# Fitting a helical minibinder to adenylate kinase

How do you cover a surface where tryptophans, phenylalanines and leucines lie among charged side chains and exposed loop backbone? Burying nonpolar groups is favorable, but polar groups stripped of water need new partners. A 93-residue minibinder faces this problem on its target, adenylate kinase from Bacillales.

Target: MTIMKKIVLIGSGGSGKSTLARKLGDVTQLPVYHLDALHWKPGWVPTPEGEWDRFQRELVQNDKWIIDGNYGRTLDIRLSEADTIIFFDLSRWITTYRIIKRRIMYHGKSRPDLTEGCPEQLDLQFIKWVWNFRKEKRPAIIEKLKNYSKTKKIILLKTPAAADLLITRLKENKPIESSIL

Starting binder: GPPKTPAEKQAALMELALRLAEAFAESNPDFHRDFMAMYHIAKASASFAEAREKVRRFAEDMSLDPGIQYNYEIVQRYLASGMSVDDFLRSLA

A model of the two together, with the target as the first chain:
Amino acid sequence: MTIMKKIVLIGSGGSGKSTLARKLGDVTQLPVYHLDALHWKPGWVPTPEGEWDRFQRELVQNDKWIIDGNYGRTLDIRLSEADTIIFFDLSRWITTYRIIKRRIMYHGKSRPDLTEGCPEQLDLQFIKWVWNFRKEKRPAIIEKLKNYSKTKKIILLKTPAAADLLITRLKENKPIESSIL
Amino acid sequence: GPPKTPAEKQAALMELALRLAEAFAESNPDFHRDFMAMYHIAKASASFAEAREKVRRFAEDMSLDPGIQYNYEIVQRYLASGMSVDDFLRSLA
């Protein structure tokens, strides 16, 4: 069994991906770094680009970490040092379901006075956008992961249930095998 | 009416981001965070040109995040529209 010490999480999981990162930290006892939270200094001050890059180069030199984040420009900094790469590759159908459920849940509760119907139209357009984004962006990501798979463990998680199963297998000390790309 | 000076354009960009963030505050926390990030970037910028470039770079850096990519496209549509913030938001409804 390969020991996981340096784990990168990427993908379109929203709060589900960050939740997985925290659960992985609990099970593995690895420190967890959420890049979207670390990008902001106190007072909502964004980290300058050079400082941001240097921070990541230094962070990955530590012996143990879980890094959760979708910063594409700096992705190879993290991937080159990782032993495990987890791609949270949710189905377009799950993303669509989540958007529709959210609209139903907040329909009478969240009507901003700005422009009625604006959030509804933007959510509908986002569904279409997510489908096009996956079509246009996923092939390049998969190709990059195939290249790293020669020396690194690659785990594709296509559903929230797959993420739960991963955690369960780690708790039970069962083998975790690379996904077929 | 539409903003004309660079200072007015920067203030309008900040207003757009903040109003979109407020529109999603309860229903979509991820979009709320995305637009708040763009608001703070624009607010911290010394000029409209800097604000525009820094928001673009933020989106470029987050290239794997479909929400940020989509929300930045909304900002791009506004910037290209030549509209006031009010008129642009009405056009989305």
């Amino acid at each position: 069994m390969t020991i996981m010490k340096k784990i990168v999480l990427i993908g379109s999981g929203g709060s589900g991906k960050s939740t997985l990162a925290r659960k992985l930290g609990d099970v593995t006892q690895l420190p967890v770094y959420h890049l979207d939270a670390l990008h902001w200094k106190p007072g909502w001050v964004p980290t300058p680009e050079g400082e941001w890059d240097r921070f990541q180069r230094e962070l990955v030199q530590n012996d143990k970490w879980i890094i959760d984040g979708n910063y594409g420009r700096t992705l190879d900094i993290r991937l080159s040092e990782a032993d495990t790469i987890i791609f949270f590759d949710l189905s377009r159908w799950i993303t669509t379901y989540r958007i529709i459920k959210r609209r139903i849940m907040y329909h009478g509760k969240s009507r901003p006075d700005l422009t009625e119907g604006c959030p509804e139209q933007l959510d509908l357009q986002f569904i279409k956008w997510v489908w096009n984004f996956r079509k246009e962006k996923r092939p390049a990501i998969i190709e990059k992961l195939k290249n790293y798979s020669k020396t690194k463990k690659i785990i594709l998680l296509k559903t929230p249930a797959a993420a739960d199963l991963l955690i369960t297998r780690l708790k039970e000390n069962k083998p975790i095998e690379s996904s077929i790309l | 009416g539409p903003p004309k000076t660079p200072a007015e354009k920067q203030a309008a960009l900040m207003e757009l981001a903040l109003r979109l963030a407020e529109a999603f505050a309860e229903s979509n926390p991820d979009f709320h965070r995305d637009f708040m990030a763009m608001y703070h970037i624009a607010k911290a910028s010394a000029s409209f040109a800097e604000a525009r470039e820094k928001v673009r770079r933020f989106a470029e850096d987050m290239s794997l995040d479909p929400g940020i990519q989509y929300n930045y496209e909304i900002v791009q549509r506004y910037l290209a529209s030549g509209m006031s913030v009010d008129d642009f938001l009405r056009s989305l409804a």

All structures and binding changes here are computed predictions, with nothing measured at the bench. Each mutant is built on and compared with the template, the best design so far. Edits are always in the binder, and their partners are marked as target residues.

## Helix 2 and its neighbors

Problem: F31 rests on target F126, R33 hydrogen-bonds to the target D36 backbone, and D65 grazes target N70 and F133. What does F31->P/R33->L/D65->K do?

Solution: Computed binding drops steeply, and no reliable bound arrangement emerges. Proline may disturb helix 2 while removing an aromatic contact, though any of the edits could contribute.

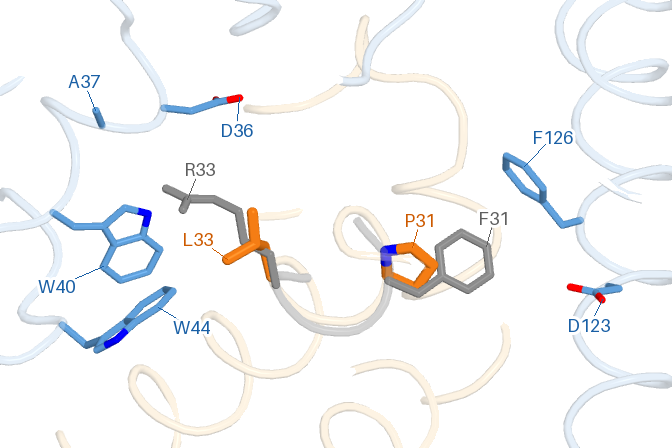
R33->L/F31->P near target D36, W40 and F126, with old side chains gray, new ones orange and target residues blue. Here and below, any dashes link polar atoms that lie close in one sampled model; the text counts only contacts that most of the models share.

Problem: F24 lies against target P119 and L122, F31 against target F126, and A37 against target W40. How does F24->V/F31->T/A37->I fare?

Solution: It is predicted to destabilize the complex severely, leaving the binder's placement uncertain. Lost aromatic surface and the strain of β-branched residues in helices are plausible causes.

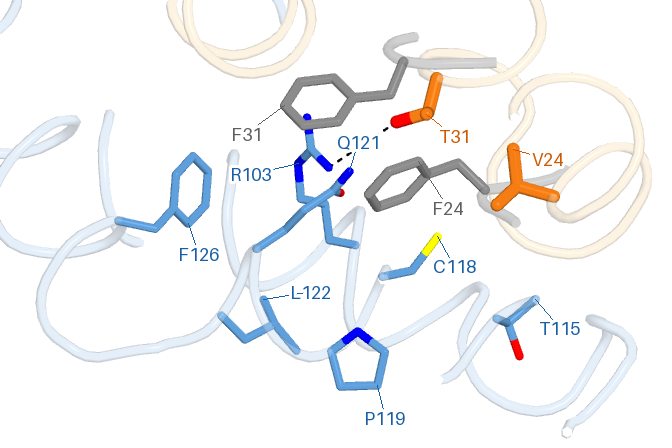
F24->V/F31->T near target P119, L122 and F126.

## Helices 3 and 4

Problem: Y70 nestles among target L122, Q125, F126 and W129, hydrogen-bonding to the backbone there, while L89 skims target T115. What follows from Y70->L/L89->W?

Solution: Computed binding goes down. The binder shifts, putting L70 against target W93, Y97, I100 and F126, and W89 against target H107. Tyrosine's ring and hydroxyl may help fix the original position.

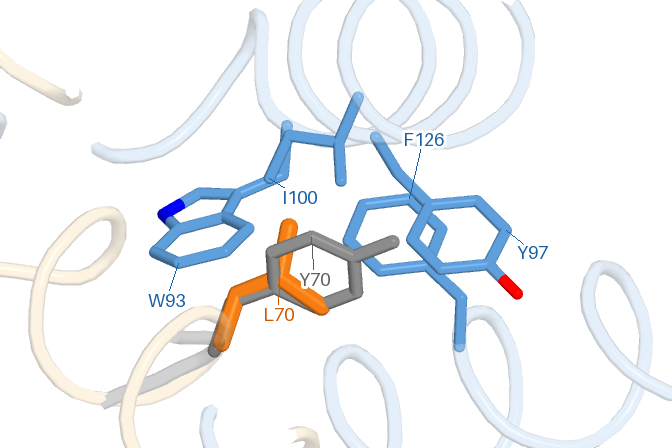
Y70->L near target W93, Y97, I100 and F126, with the old binder overlaid on the new pose.

Problem: D61 forms a salt bridge with target R73 but sits near the negative target E49. L92 contacts target C118 and L122, which L20 hardly reaches. What about L20->M/D61->W/L92->T?

Solution: The mutant is predicted to destabilize the complex. W61 spreads over target H39, E49, Y71 and R73, M20 meets target L122, and T92 keeps its neighbors. Y70 loses its hydrogen bond to target F126, so the added bulk may unsettle the fit elsewhere.

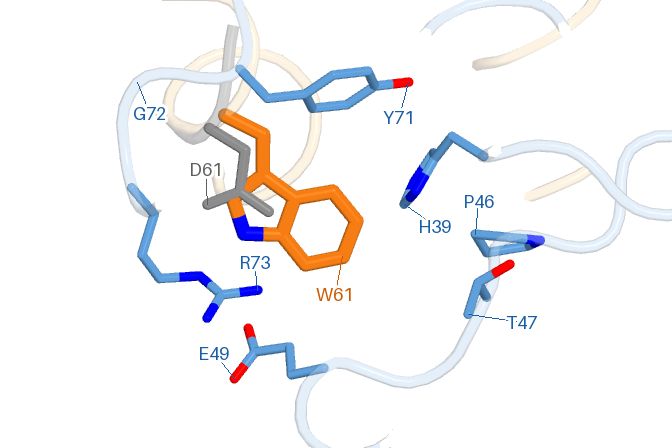
D61->W among target H39, E49, Y71 and R73.

Problem: R33 and Y70 both hydrogen-bond to target backbone, and F58 leans on target W40. What happens with R33->I/F58->V/Y70->I?

Solution: Computed binding falls sharply, with no trustworthy docking. These shorter, nonpolar side chains cannot form hydrogen bonds and probably leave gaps.

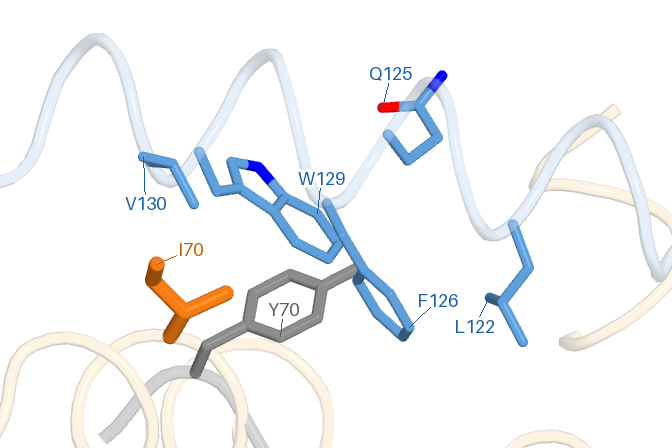
Y70->I near target L122, Q125, F126 and W129.

Problem: S27 touches target R102 and Y106, F31 covers target F126, and D61 pairs with target R73. Where does S27->Y/F31->I/D61->S lead?

Solution: It is predicted to destabilize the complex greatly, and no clear binding mode remains. Giving up both a ring and a salt bridge without compensation may be responsible.

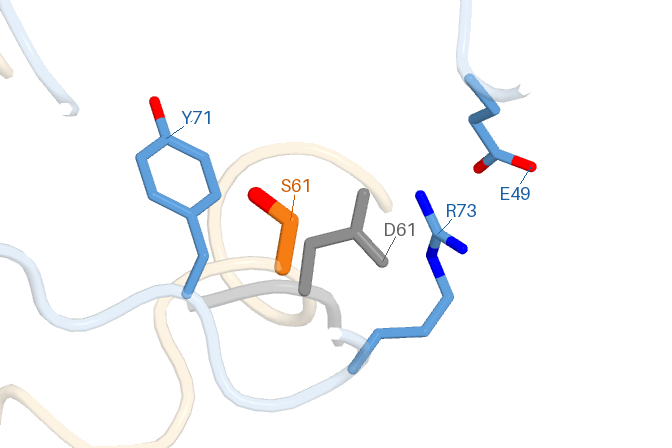
D61->S beside target E49, Y71 and R73.

## Along the target's loops

Problem: E26 lies against target Y106, with a backbone hydrogen bond, and G67 scarcely meets target F126. What is the effect of E26->D/G67->I?

Solution: Computed binding goes up, and this mutant becomes the template. D26 makes little contact, but I67 settles on target F126, and R33 now lies on target W40 and W44. Replacing glycine plausibly adds buried surface and steadies helix 4, although neither edit is tested alone.

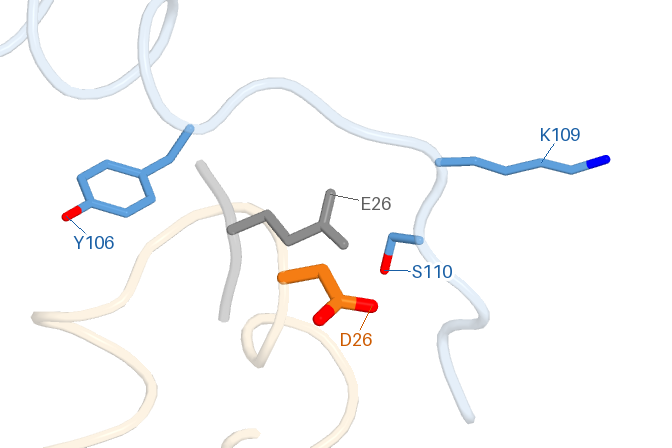
E26->D near target Y106 and K109.

Problem: H40 hydrogen-bonds to the target G43 backbone, A44 has no lasting partner, and F58 contacts target W40 and P46. How does H40->N/A44->R/F58->Q compare?

Solution: It is predicted to stabilize the complex substantially, and all three edits carry forward. N40 hydrogen-bonds to the backbone of target G43 and W44, while R44 brushes target V45. Q58 hydrogen-bonds to target H39 and still touches target P46. The amides probably satisfy polar groups bordering the tryptophans.

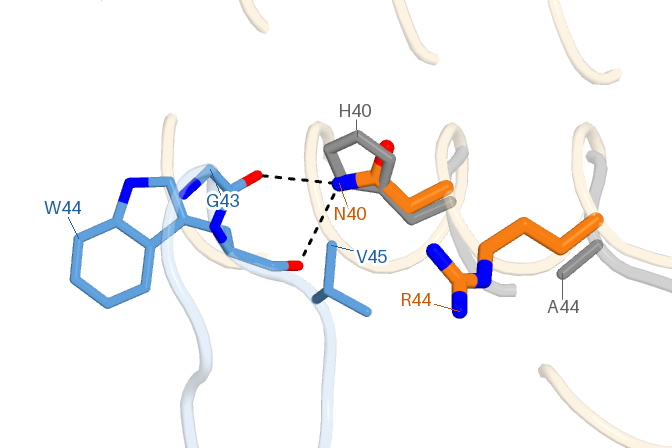
H40->N/A44->R beside target G43, W44 and V45.

Problem: In this template D26 touches target K109, D61 pairs with target R73, and I67 sits on target F126. What does D26->E/D61->L/I67->S bring?

Solution: Computed binding rises, making this the template. L61 fits against target W52, Y71 and R73, preserving the backbone hydrogen bonds to target G72 and R73. S67 still contacts target F126, and the restored E26 grazes target Y106. Nonpolar packing at position 61 may outweigh the lost salt bridge.

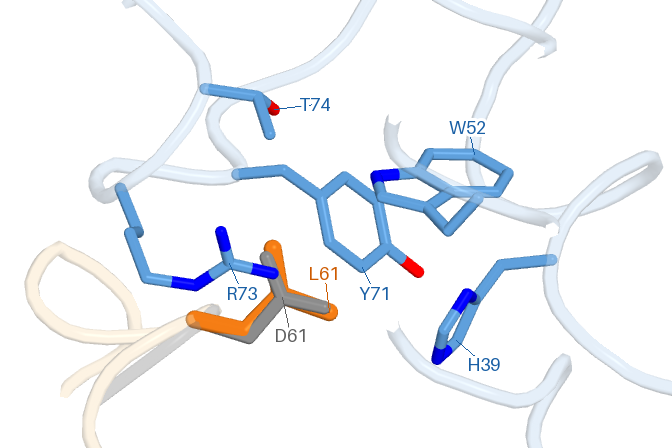
D61->L among target W52, Y71 and R73.

Problem: Q58 bonds to target H39, L61 reaches target W52, and I74 touches target L122. What if each loses a carbon, in Q58->N/L61->V/I74->V?

Solution: The mutant is predicted to destabilize the complex. N58 loses the hydrogen bond and V61 no longer contacts target W52, while V74 keeps its partner. Reach seems to matter alongside chemistry.

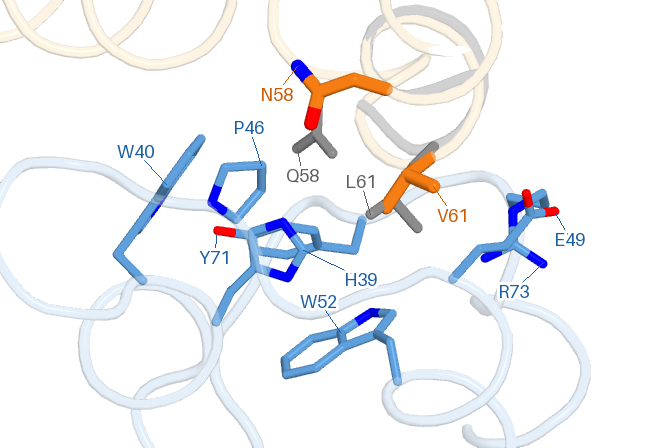
Q58->N/L61->V near target H39, P46, W52 and Y71.

## Helix 1 and the surrounding contacts

Problem: F24 covers target P119 and L122, S27 skims target Y106 and K109, and R33 lies across target W40 and W44. How does F24->V/S27->T/R33->K turn out?

Solution: Computed binding goes far down. The binder shifts, and although T27 engages target R102 and Y106, V24 hardly reaches target L122 and K33 finds no stable partner. Valine is probably too small, and lysine lacks the flat guanidinium group that suits tryptophan rings.

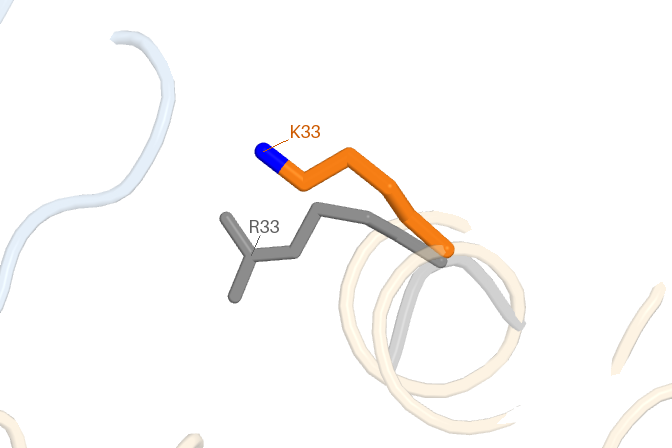
R33->K with the old binder overlaid on the new pose and no target residue near enough to draw.

Problem: R19 hydrogen-bonds to the target D113 backbone, and R44 now rests on target V45. What comes of R19->Y/R44->A?

Solution: The pair is predicted to destabilize the complex strongly, with no dependable placement. The long arginines may secure these target loops, but their contributions cannot be separated.

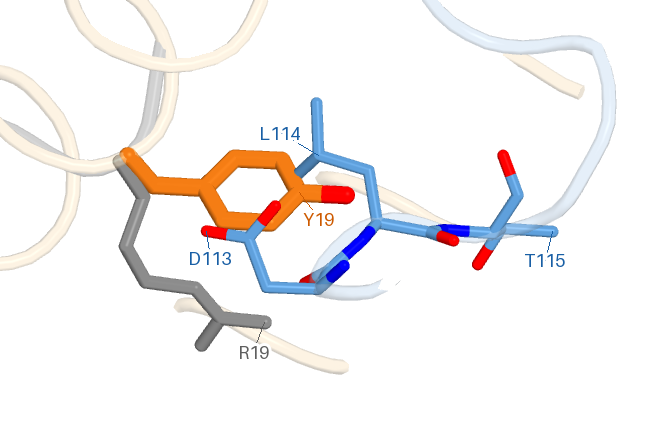
R19->Y near target D113, L114 and T115, with the mutant overlaid on the template's pose.

Problem: M36 contacts target W44, while S27 and R90 lightly brush target Y106 and T115, respectively. What does S27->D/M36->L/R90->Y change?

Solution: Computed binding plunges, and the bound geometry is unresolved. Flexible methionine may suit the tryptophan better, but the contacts do not explain so large a loss.

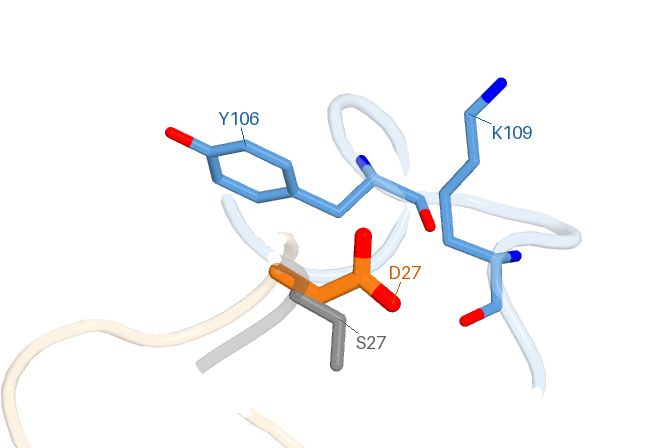
S27->D near target Y106 and K109, with the mutant overlaid on the template's pose.

Problem: A23 tucks against target R111 and L114, and loop residue N28 hydrogen-bonds to target D123. How does the complex respond to A23->S/N28->I?

Solution: The edits are predicted to destabilize it heavily. S23 retains only target L114, I28 loses the hydrogen bond, and F24 slips off target P119. Adding polarity at a packing site while removing it at a polar one likely mismatches both.

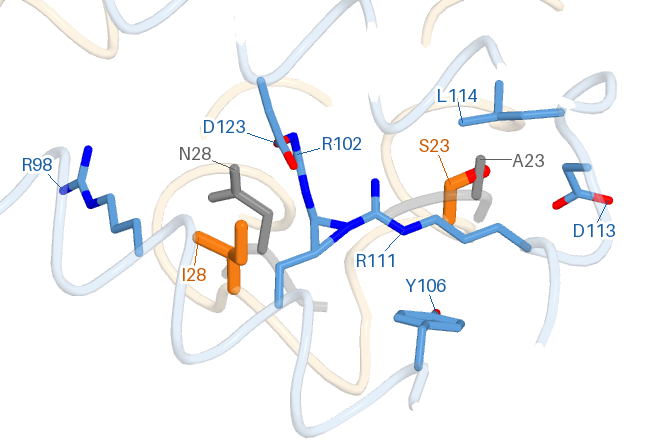
A23->S/N28->I near target R102, R111, L114 and D123.

Problem: D30 grazes target R102, R33 spans target W40 and W44, and P66 meets target W129 and F133. What results from D30->E/R33->L/P66->W?

Solution: Computed binding declines sharply. E30 makes little contact, and L33 keeps only target W44. W66 touches target S12, W129, V130 and F133 but loses the backbone hydrogen bond to target W129. Its extra surface apparently cannot repay these losses.

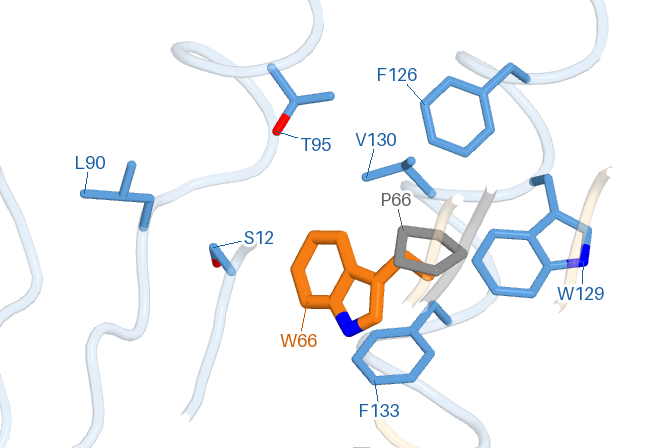
P66->W among target S12, W129, V130 and F133.

## The whole interface

The best design differs from the start by H40->N/A44->R/F58->Q/D61->L/G67->S, and its computed binding is far higher.

Final binder: GPPKTPAEKQAALMELALRLAEAFAESNPDFHRDFMAMYNIAKRSASFAEAREKVRRQAELMSLDPSIQYNYEIVQRYLASGMSVDDFLRSLA

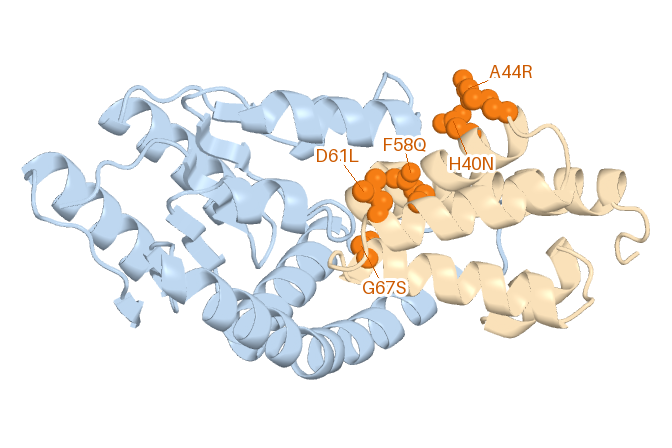
The final complex, with the target pale blue, the binder pale orange and side chains that differ from the start as orange spheres.

The predictions favor aromatic binder residues F24, F31 and Y70 over the target patch around L122 and F126, with R33 across target W40 and W44. At binder position 61, they favor leucine, which reaches target W52 while keeping the backbone pairing. Around this packing, they prefer well-placed polar groups: N40 and R19 for target loop backbone, Q58 for target H39, and N28 for target D123.

Because the edits come in groups, each position's role remains an inference. The modelled trends argue against shrinking the aromatics at binder positions 24, 31 and 70, replacing R33, shortening Q58 and L61, or putting tryptophan at 61 or 66.